The target is the structural protein MipA from Pseudomonas, shown as a sequence that may cover just one domain: MLRSLCLSLTSCCLFLPSDSVHAEDWRYSLRAGAASVPRYSGSDERVVAPLLDGEIVSPYGFFLDSEKGLGWAFDEDDFGLSVYIGASDTRKDRKTGFKGSDDLNGMGSIKSRPVLGLDGTYHMGPIILGASYEHALEEDDEAHDTGSAWNRLKLSISAPFYEGDYGKVVGGLNSQFGDSNYMRTWYGVSAGQASRSQFRAYDTKGGLVSRGADLTWSLPINDHWSVSTVLAVQYLGKEAADSPIVEQRMQTSVAGQVVYNF

The starting nanobody, numbered sequentially along its chain: QVQLVESGGGSVQAGGSLRLSCAASGSTLIINVMGWYRQAPGKQRELVAAISRSGFTKYADFVKGRFTISRDNAKNTVYLQMNSLKPEDTAVYYCKARASLGLDLPVVYDYWGQGTQVTVSS

Here is the predicted structure of the unmutated complex.
Amino acid sequence: MLRSLCLSLTSCCLFLPSDSVHAEDWRYSLRAGAASVPRYSGSDERVVAPLLDGEIVSPYGFFLDSEKGLGWAFDEDDFGLSVYIGASDTRKDRKTGFKGSDDLNGMGSIKSRPVLGLDGTYHMGPIILGASYEHALEEDDEAHDTGSAWNRLKLSISAPFYEGDYGKVVGGLNSQFGDSNYMRTWYGVSAGQASRSQFRAYDTKGGLVSRGADLTWSLPINDHWSVSTVLAVQYLGKEAADSPIVEQRMQTSVAGQVVYNF
Amino acid sequence: QVQLVESGGGSVQAGGSLRLSCAASGSTLIINVMGWYRQAPGKQRELVAAISRSGFTKYADFVKGRFTISRDNAKNTVYLQMNSLKPEDTAVYYCKARASLGLDLPVVYDYWGQGTQVTVSS
């Protein structure tokens, strides 16, 4: 969700359906908006980035989505599961458009790589339990010191706080975990990186990446248009926060979107 | 706002059949799952049957092949064909729809119909 807001700069217009042949069984949506986010996880610098997202959902459970990629979703009364192939986040080692920071000079950039994802949800009345797992494939680029395959897990719980004439507000809590390769990729500083940057070397172990909370407001306006706003905070775990690249342990984000459903 | 309109309830003799319908309207949301629950007096509301957008079905054990759920995605309508009805099937039947704005948004809406009475006389 907010972890992918910067990845949503890709245009979804390339996937617009043909007007006369789309059936009511297929769902198409476009989303546009903006987010204020840290320039990288751990940064004290902010950027306002555009959000441009699209989504195609087949009647057979297959989907193409600008955030998750290509996947398949199974839903039962209280249980939902999806599997997908997508792309990981990036980090630039210089200020570039809506990403990166000059503070990271010499660290090398982290490129997007293929991700295999698995999401599960379970509804306990109004409460939603979630688990999300991603495996990022290794990268062949030796110049970045960060090419190892990594794994991450997010566990979440959410509940509605308001539902009425002014929409619905859902609040959530989460904990995120990464293996040692994940932590080294996003928060480590290798000997090579230390020699090229302002940062001391820092090795790290797998474990807690962050704990977070979020509020999501949404309002269906009519049969086609909806609006949504997300406020999120992530408090980095000790292993991440002790990284010399982390300037601020509390990471905050705000995003707003307008959604059109065909 | 999604609105659910139920129809098809009523009274029938044991062994008879009824067909319930539930139409969802007013949606800007993806309706991922639709289904039927029932509640007899003094009992907890229980699942009868559910069907996903993709056609996957789930039935409660007590259905035992007597009921068939189906879905017309073009009309956002779910049907429950109830055959071989027994007096134990007497209950208020509620339509439920679970909807979302999109796959990446964490907000899910559960909508319930007003309920339709099904009465099976011996």

All structures here are computer models, and every effect on binding is predicted from them rather than measured.

## Design 1: position 101

Is the design with isoleucine in place of Leu101 going to bind MipA worse than its parent, the starting nanobody? No, it is predicted to bind about equally.

Leu101, in the binder's CDR3 loop, rests against Ser226 on a target strand. Isoleucine keeps that contact and also reaches the target's Val259, while the binder's Thr28 and Asn73 lose some packing elsewhere. These side chains are equal in size and both hydrophobic, which probably makes them interchangeable here. The parent keeps leucine.

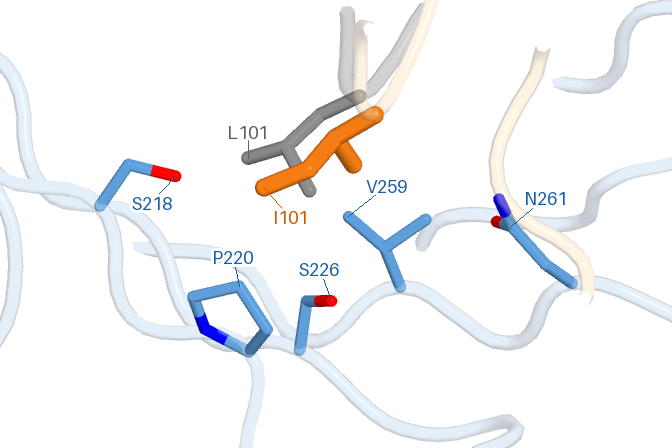
Isoleucine (orange) in place of Leu101 (gray), with target residues in blue, including Ser226 and Val259. These views use one predicted model apiece and draw its polar contacts as dashes; the description keeps to bonds found in a majority of the models.

## Design 2: position 109

Should tryptophan in place of Tyr109 be avoided? No, it boosts predicted binding.

Tyr109 in CDR3 lies against the target's Lys168 and Pro220 and hydrogen-bonds to Ser218. Tryptophan gives up the hydrogen bonding and packs against all of these residues. The binder's Thr28 also gains contact with the target's Pro220 and hydrogen bonds to Asn261 and the His224 backbone. A broad ring suits a proline and the carbon stretch of a lysine, so surface coverage seems to matter more here than the tyrosine hydroxyl. This design becomes the parent.

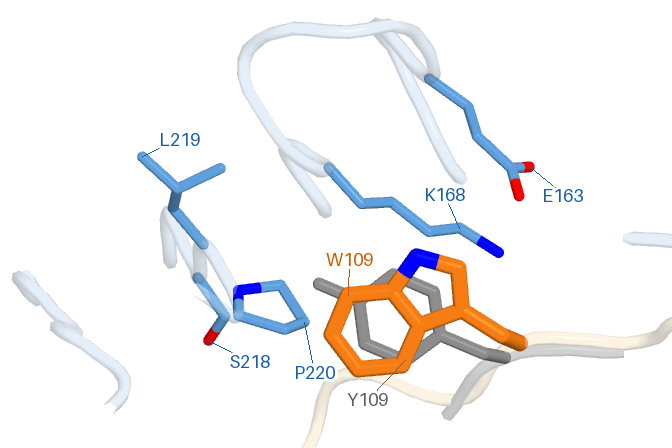
Tryptophan in place of Tyr109, with the target's Lys168, Ser218 and Pro220.

## Design 3: position 56

How does valine in place of Phe56 fare against the parent? It fares about equally in the prediction.

Phe56 in CDR2 touches the target's aromatic Trp72 and Phe74. The shorter valine reaches only Phe74, and the binder's Lys96 loses its salt bridge to the target's Asp77. Neither loss has a clear cost, suggesting that a modest hydrophobic contact is enough at position 56. Phe56 stays.

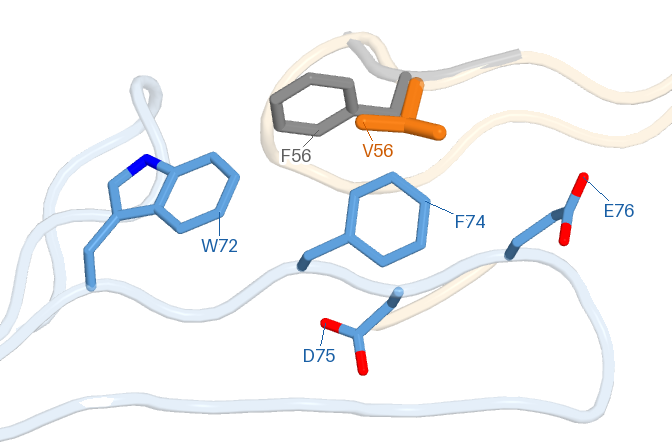
Valine in place of Phe56, with the target's Trp72 and Phe74.

## Design 4: position 101

Now that the parent carries Trp109, does isoleucine in place of Leu101 make it a weaker binder? Not weaker, just equivalent, according to the model.

Isoleucine again adds the target's Val259 to leucine's contact with Ser226. This time the binder's Asp104 loses its packing against the target's Glu67. A neutral result in both backgrounds supports the idea that the branching of this side chain matters little. Leucine remains.

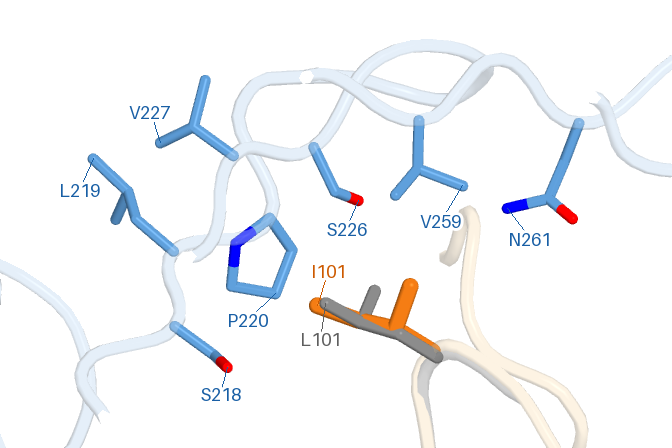
Isoleucine in place of Leu101, with the target's Ser226, Val259 and Asn261.

## Design 5: position 106

Is valine in place of Pro106 going to make binding worse? No, modelled binding is about the same.

Pro106 in CDR3 sits against the target's Thr216, whereas valine only grazes His123, Ile128, Ser158 and Val170. Nearby, the backbone of the binder's Leu105 gains a hydrogen bond to the target's His123. The binder's Asp104 loses a salt bridge to the target's Arg31 but also escapes the like charge of Asp65. The loop appears to resettle with gains and losses in balance. The parent keeps proline.

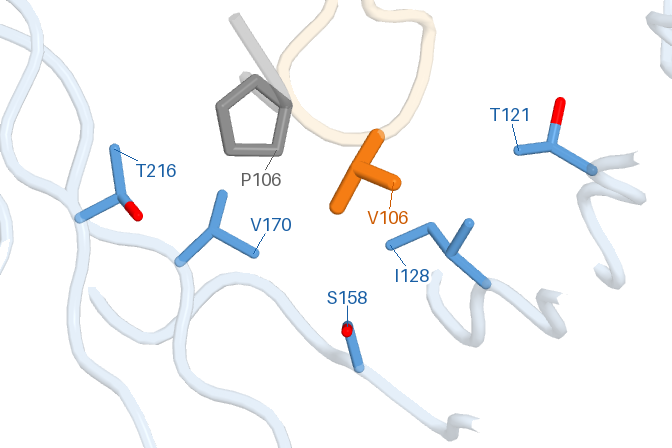
Valine in place of Pro106, with the target's Ile128, Ser158, Val170 and Thr216.

## Design 6: position 50

Should aspartate in place of Ala50 be avoided? Yes, predicted binding drops sharply.

Ala50 in CDR2 fits against Asp77, part of an acidic stretch of the target running from Asp75 to Asp78. The new aspartate still touches Asp77, but now negative charge meets negative charge. That repulsion is the likely cause, although the binder's Thr28 also loses a hydrogen bond to the target's Asn261. Ala50 stays.

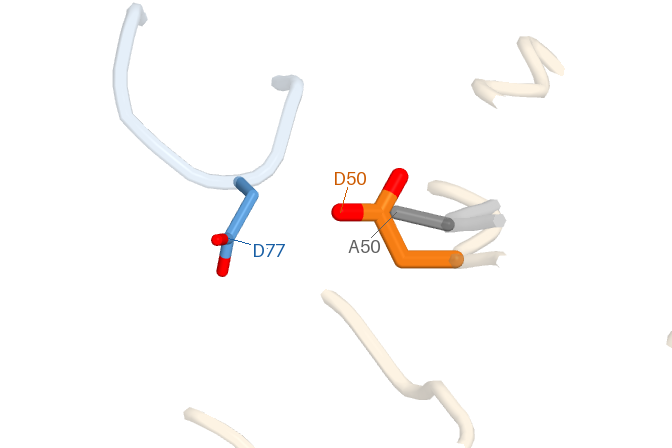
Aspartate in place of Ala50, with the target's Asp77.

## Design 7: position 98

How does asparagine in place of Arg98 compare with the parent? It is predicted to fare far worse.

Arg98 in CDR3 forms a salt bridge with the target's Asp78, hydrogen-bonds to the Asp77 backbone and leans on His123. With asparagine, the model cannot place the binder reliably, so the new contacts are unknown. A short, neutral side chain presumably lacks the reach and charge to hold this acidic loop. Arginine is retained.

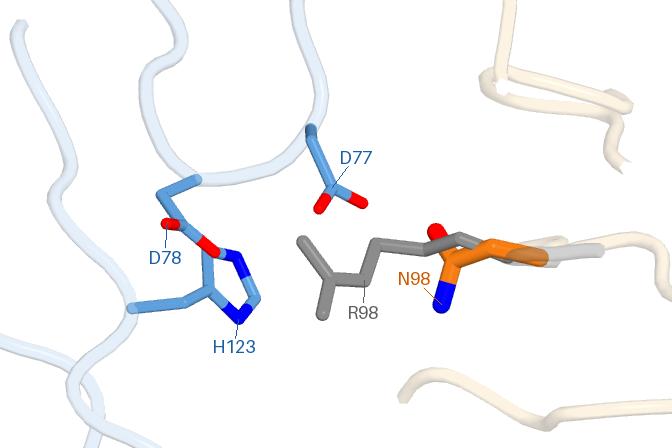
Asparagine in place of Arg98, with the target's Asp77, Asp78 and His123.

## Design 8: position 105

Does tryptophan in place of Leu105 make this a weaker binder? Not weaker; it is predicted to be stronger, in fact.

Leu105 in CDR3 only brushes Arg31, Ser228, Gln257 and Val259 on the target's strands. Tryptophan settles against Arg31, Ser228 and Val259 and hydrogen-bonds to Ser218. Its large ring, with an NH group to donate, seems to fill space that leucine leaves open.

The neighbours adjust too. The binder's Asp104 trades its salt bridge with the target's Arg31 for one with Lys68, moving near the like-charged Asp119, and the binder's Thr28 and Leu103 lose some contact. This design, carrying Trp105 and Trp109, becomes the parent.

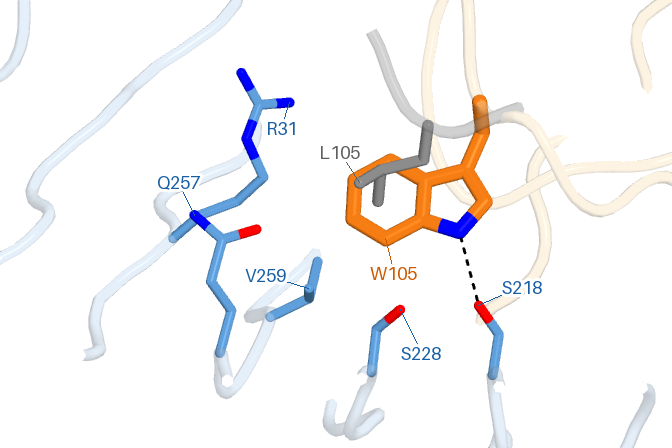
Tryptophan in place of Leu105, with the target's Arg31, Ser218, Ser228 and Val259.

## Design 9: position 101

Is the design with proline in place of Leu101 going to bind worse? Yes, it is expected to bind worse.

Leucine's packing against the target's Ser226 disappears, replaced by a backbone hydrogen bond to Asn261. The binder's Thr28 also rearranges, losing its packing against the target's Asp223 and His224. Since isoleucine is tolerated, proline may fail because it abandons Ser226 or because its ring constrains the CDR3 backbone. Leu101 stays.

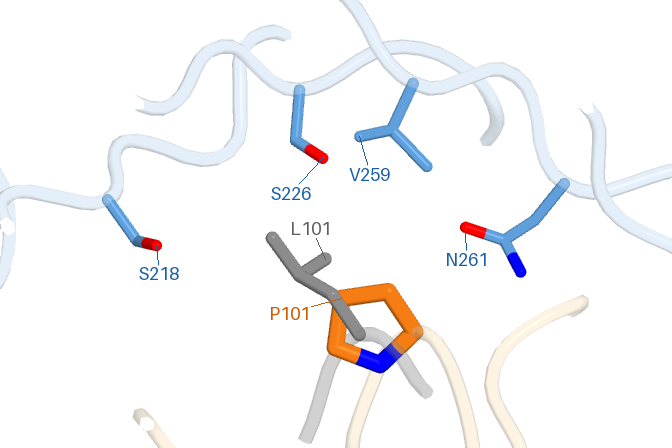
Proline in place of Leu101, with the target's Ser226, Val259 and Asn261.

## Design 10: position 53

Should glutamine in place of Arg53 be avoided? Not necessarily; the swap is predicted to be neutral.

Arg53 in CDR2 hydrogen-bonds to the backbone of the target's Asp25, but also lies against the like-charged Arg27. Glutamine keeps the packing against Arg27 while shedding both the hydrogen bond and the repulsion, and these changes plausibly cancel. The parent keeps arginine.

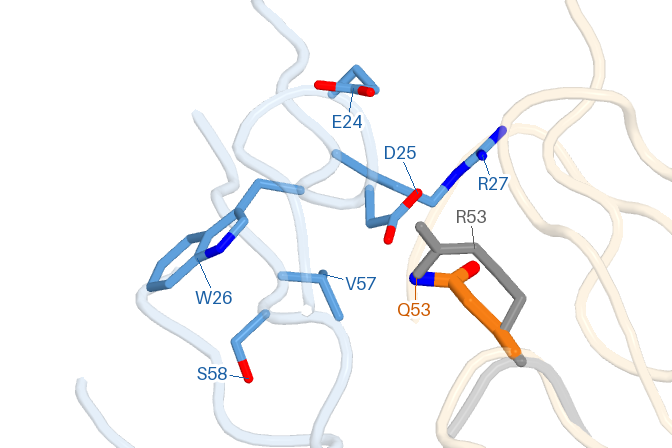
Glutamine in place of Arg53, with the target's Asp25 and Arg27.

## Design 11: position 98

How does leucine in place of Arg98 fare against the parent? It fares far worse in the model.

In this parent, Arg98 pairs its charge with the target's Asp78, and both packs against and hydrogen-bonds to His123. Leucine loses all of this and makes only glancing contact with Asp77. The binder's Thr28 shifts its contacts as well. With both a polar and a hydrophobic replacement faring badly, arginine's length and positive charge look like what this site needs. Arg98 stays.

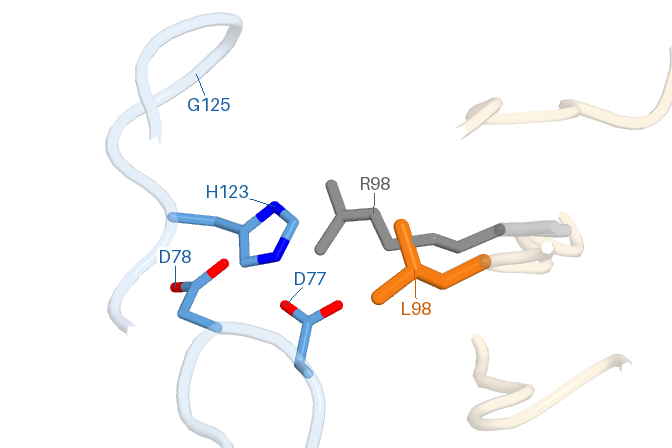
Leucine in place of Arg98, with the target's Asp77, Asp78 and His123.

## Design 12: position 52

Does asparagine in place of Ser52 weaken the binder? No, its computed binding is equivalent.

Ser52 in CDR2 rests against the target's Asp75, and asparagine hydrogen-bonds to that residue's backbone instead. Among other shifts, the binder's Lys58 gains a salt bridge to the target's Asp77, while the binder's Ala50 and Phe56 lose contact with Asp77 and Trp72, respectively. A slightly larger polar side chain apparently fits without net benefit. Serine is retained.

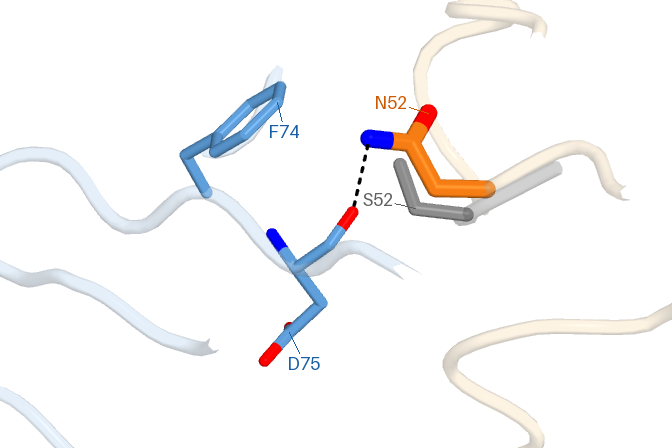
Asparagine in place of Ser52, with the target's Phe74 and Asp75.

## Design 13: position 52

Is tryptophan in place of Ser52 going to make binding worse? Yes, far worse, by prediction.

Where serine touches only the target's Asp75, tryptophan also packs against Asp77 and hydrogen-bonds to its backbone. As with asparagine, the binder's Lys58 gains a salt bridge and Ala50 loses its contact, but here Phe56 parts from the target's Phe74. These contacts do not readily explain so large a drop. The bulky ring may crowd the acidic stretch or shield its charges from water, in a way serine and asparagine do not. Ser52 stays.

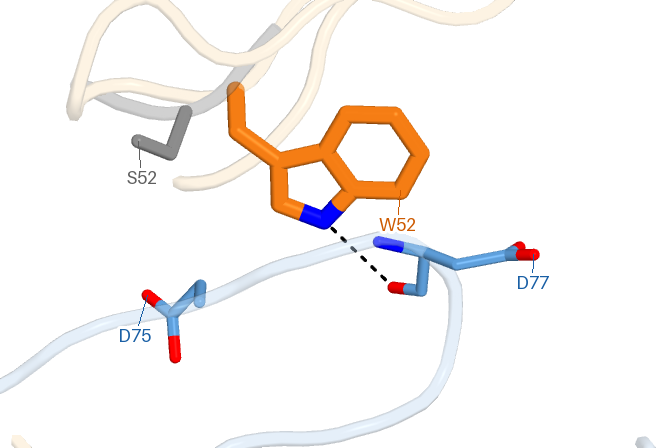
Tryptophan in place of Ser52, with the target's Asp75 and Asp77.

## Design 14: position 109

Should glycine in place of Trp109 be avoided? Yes, predicted binding falls steeply.

Trp109 covers the target's Lys168, Ser218 and Pro220. Glycine has no side chain to do so, and the model finds no dependable binding arrangement. The order of tryptophan, then tyrosine, then glycine suggests that this patch rewards a large ring, though glycine may also loosen the loop. Trp109 stays.

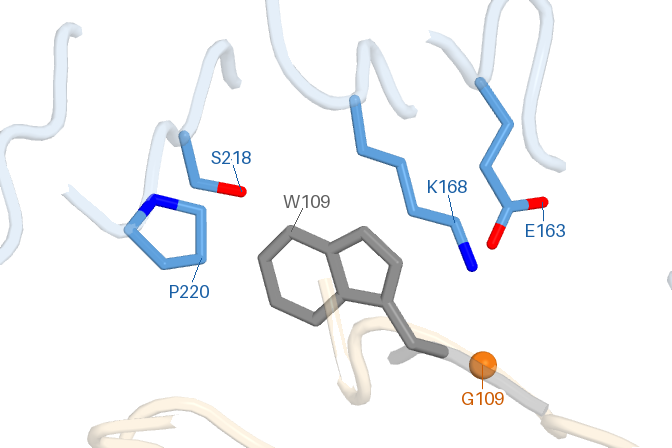
Glycine in place of Trp109, with the target's Lys168, Ser218 and Pro220.

## What MipA wants from a binder

The best overall is design 8, with tryptophan in place of both Leu105 and Tyr109. It has a confidently modelled interface and is predicted to bind far better than the starting nanobody.

Its sequence is: QVQLVESGGGSVQAGGSLRLSCAASGSTLIINVMGWYRQAPGKQRELVAAISRSGFTKYADFVKGRFTISRDNAKNTVYLQMNSLKPEDTAVYYCKARASLGLDWPVVWDYWGQGTQVTVSS

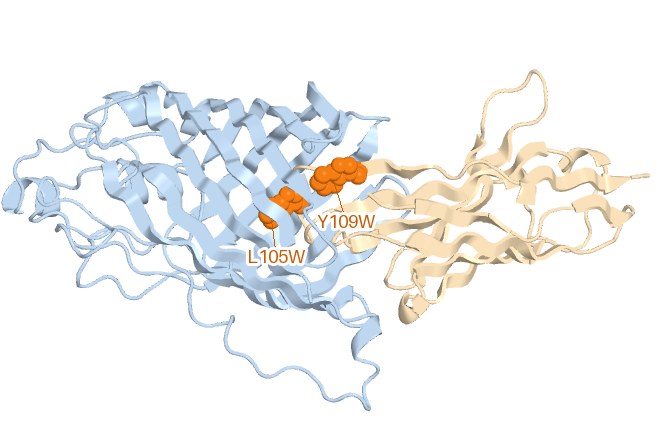
The final complex, with the target in pale blue, the binder in pale orange, and the changed side chains Trp105 and Trp109 as orange spheres.

The predictions favor an interface carried by CDR3, with large aromatic side chains against the target's strands. Tryptophan at binder position 105 covers Arg31, Ser228 and Val259, and tryptophan at 109 covers Lys168, Ser218 and Pro220. Arginine at 98 supplies a long, positive side chain for the target's Asp78 and His123, and leucine or isoleucine suits 101.

Facing the target's acidic stretch, the predictions favor small, uncharged residues: alanine at binder position 50 and serine or asparagine at 52. There is more latitude at 53, 56 and 106, which accept glutamine, valine and valine, respectively, with little predicted change.

They argue against negative charge at 50, a bulky ring at 52, proline at 101, giving up Arg98 for a shorter neutral residue, and stripping the side chain from 109.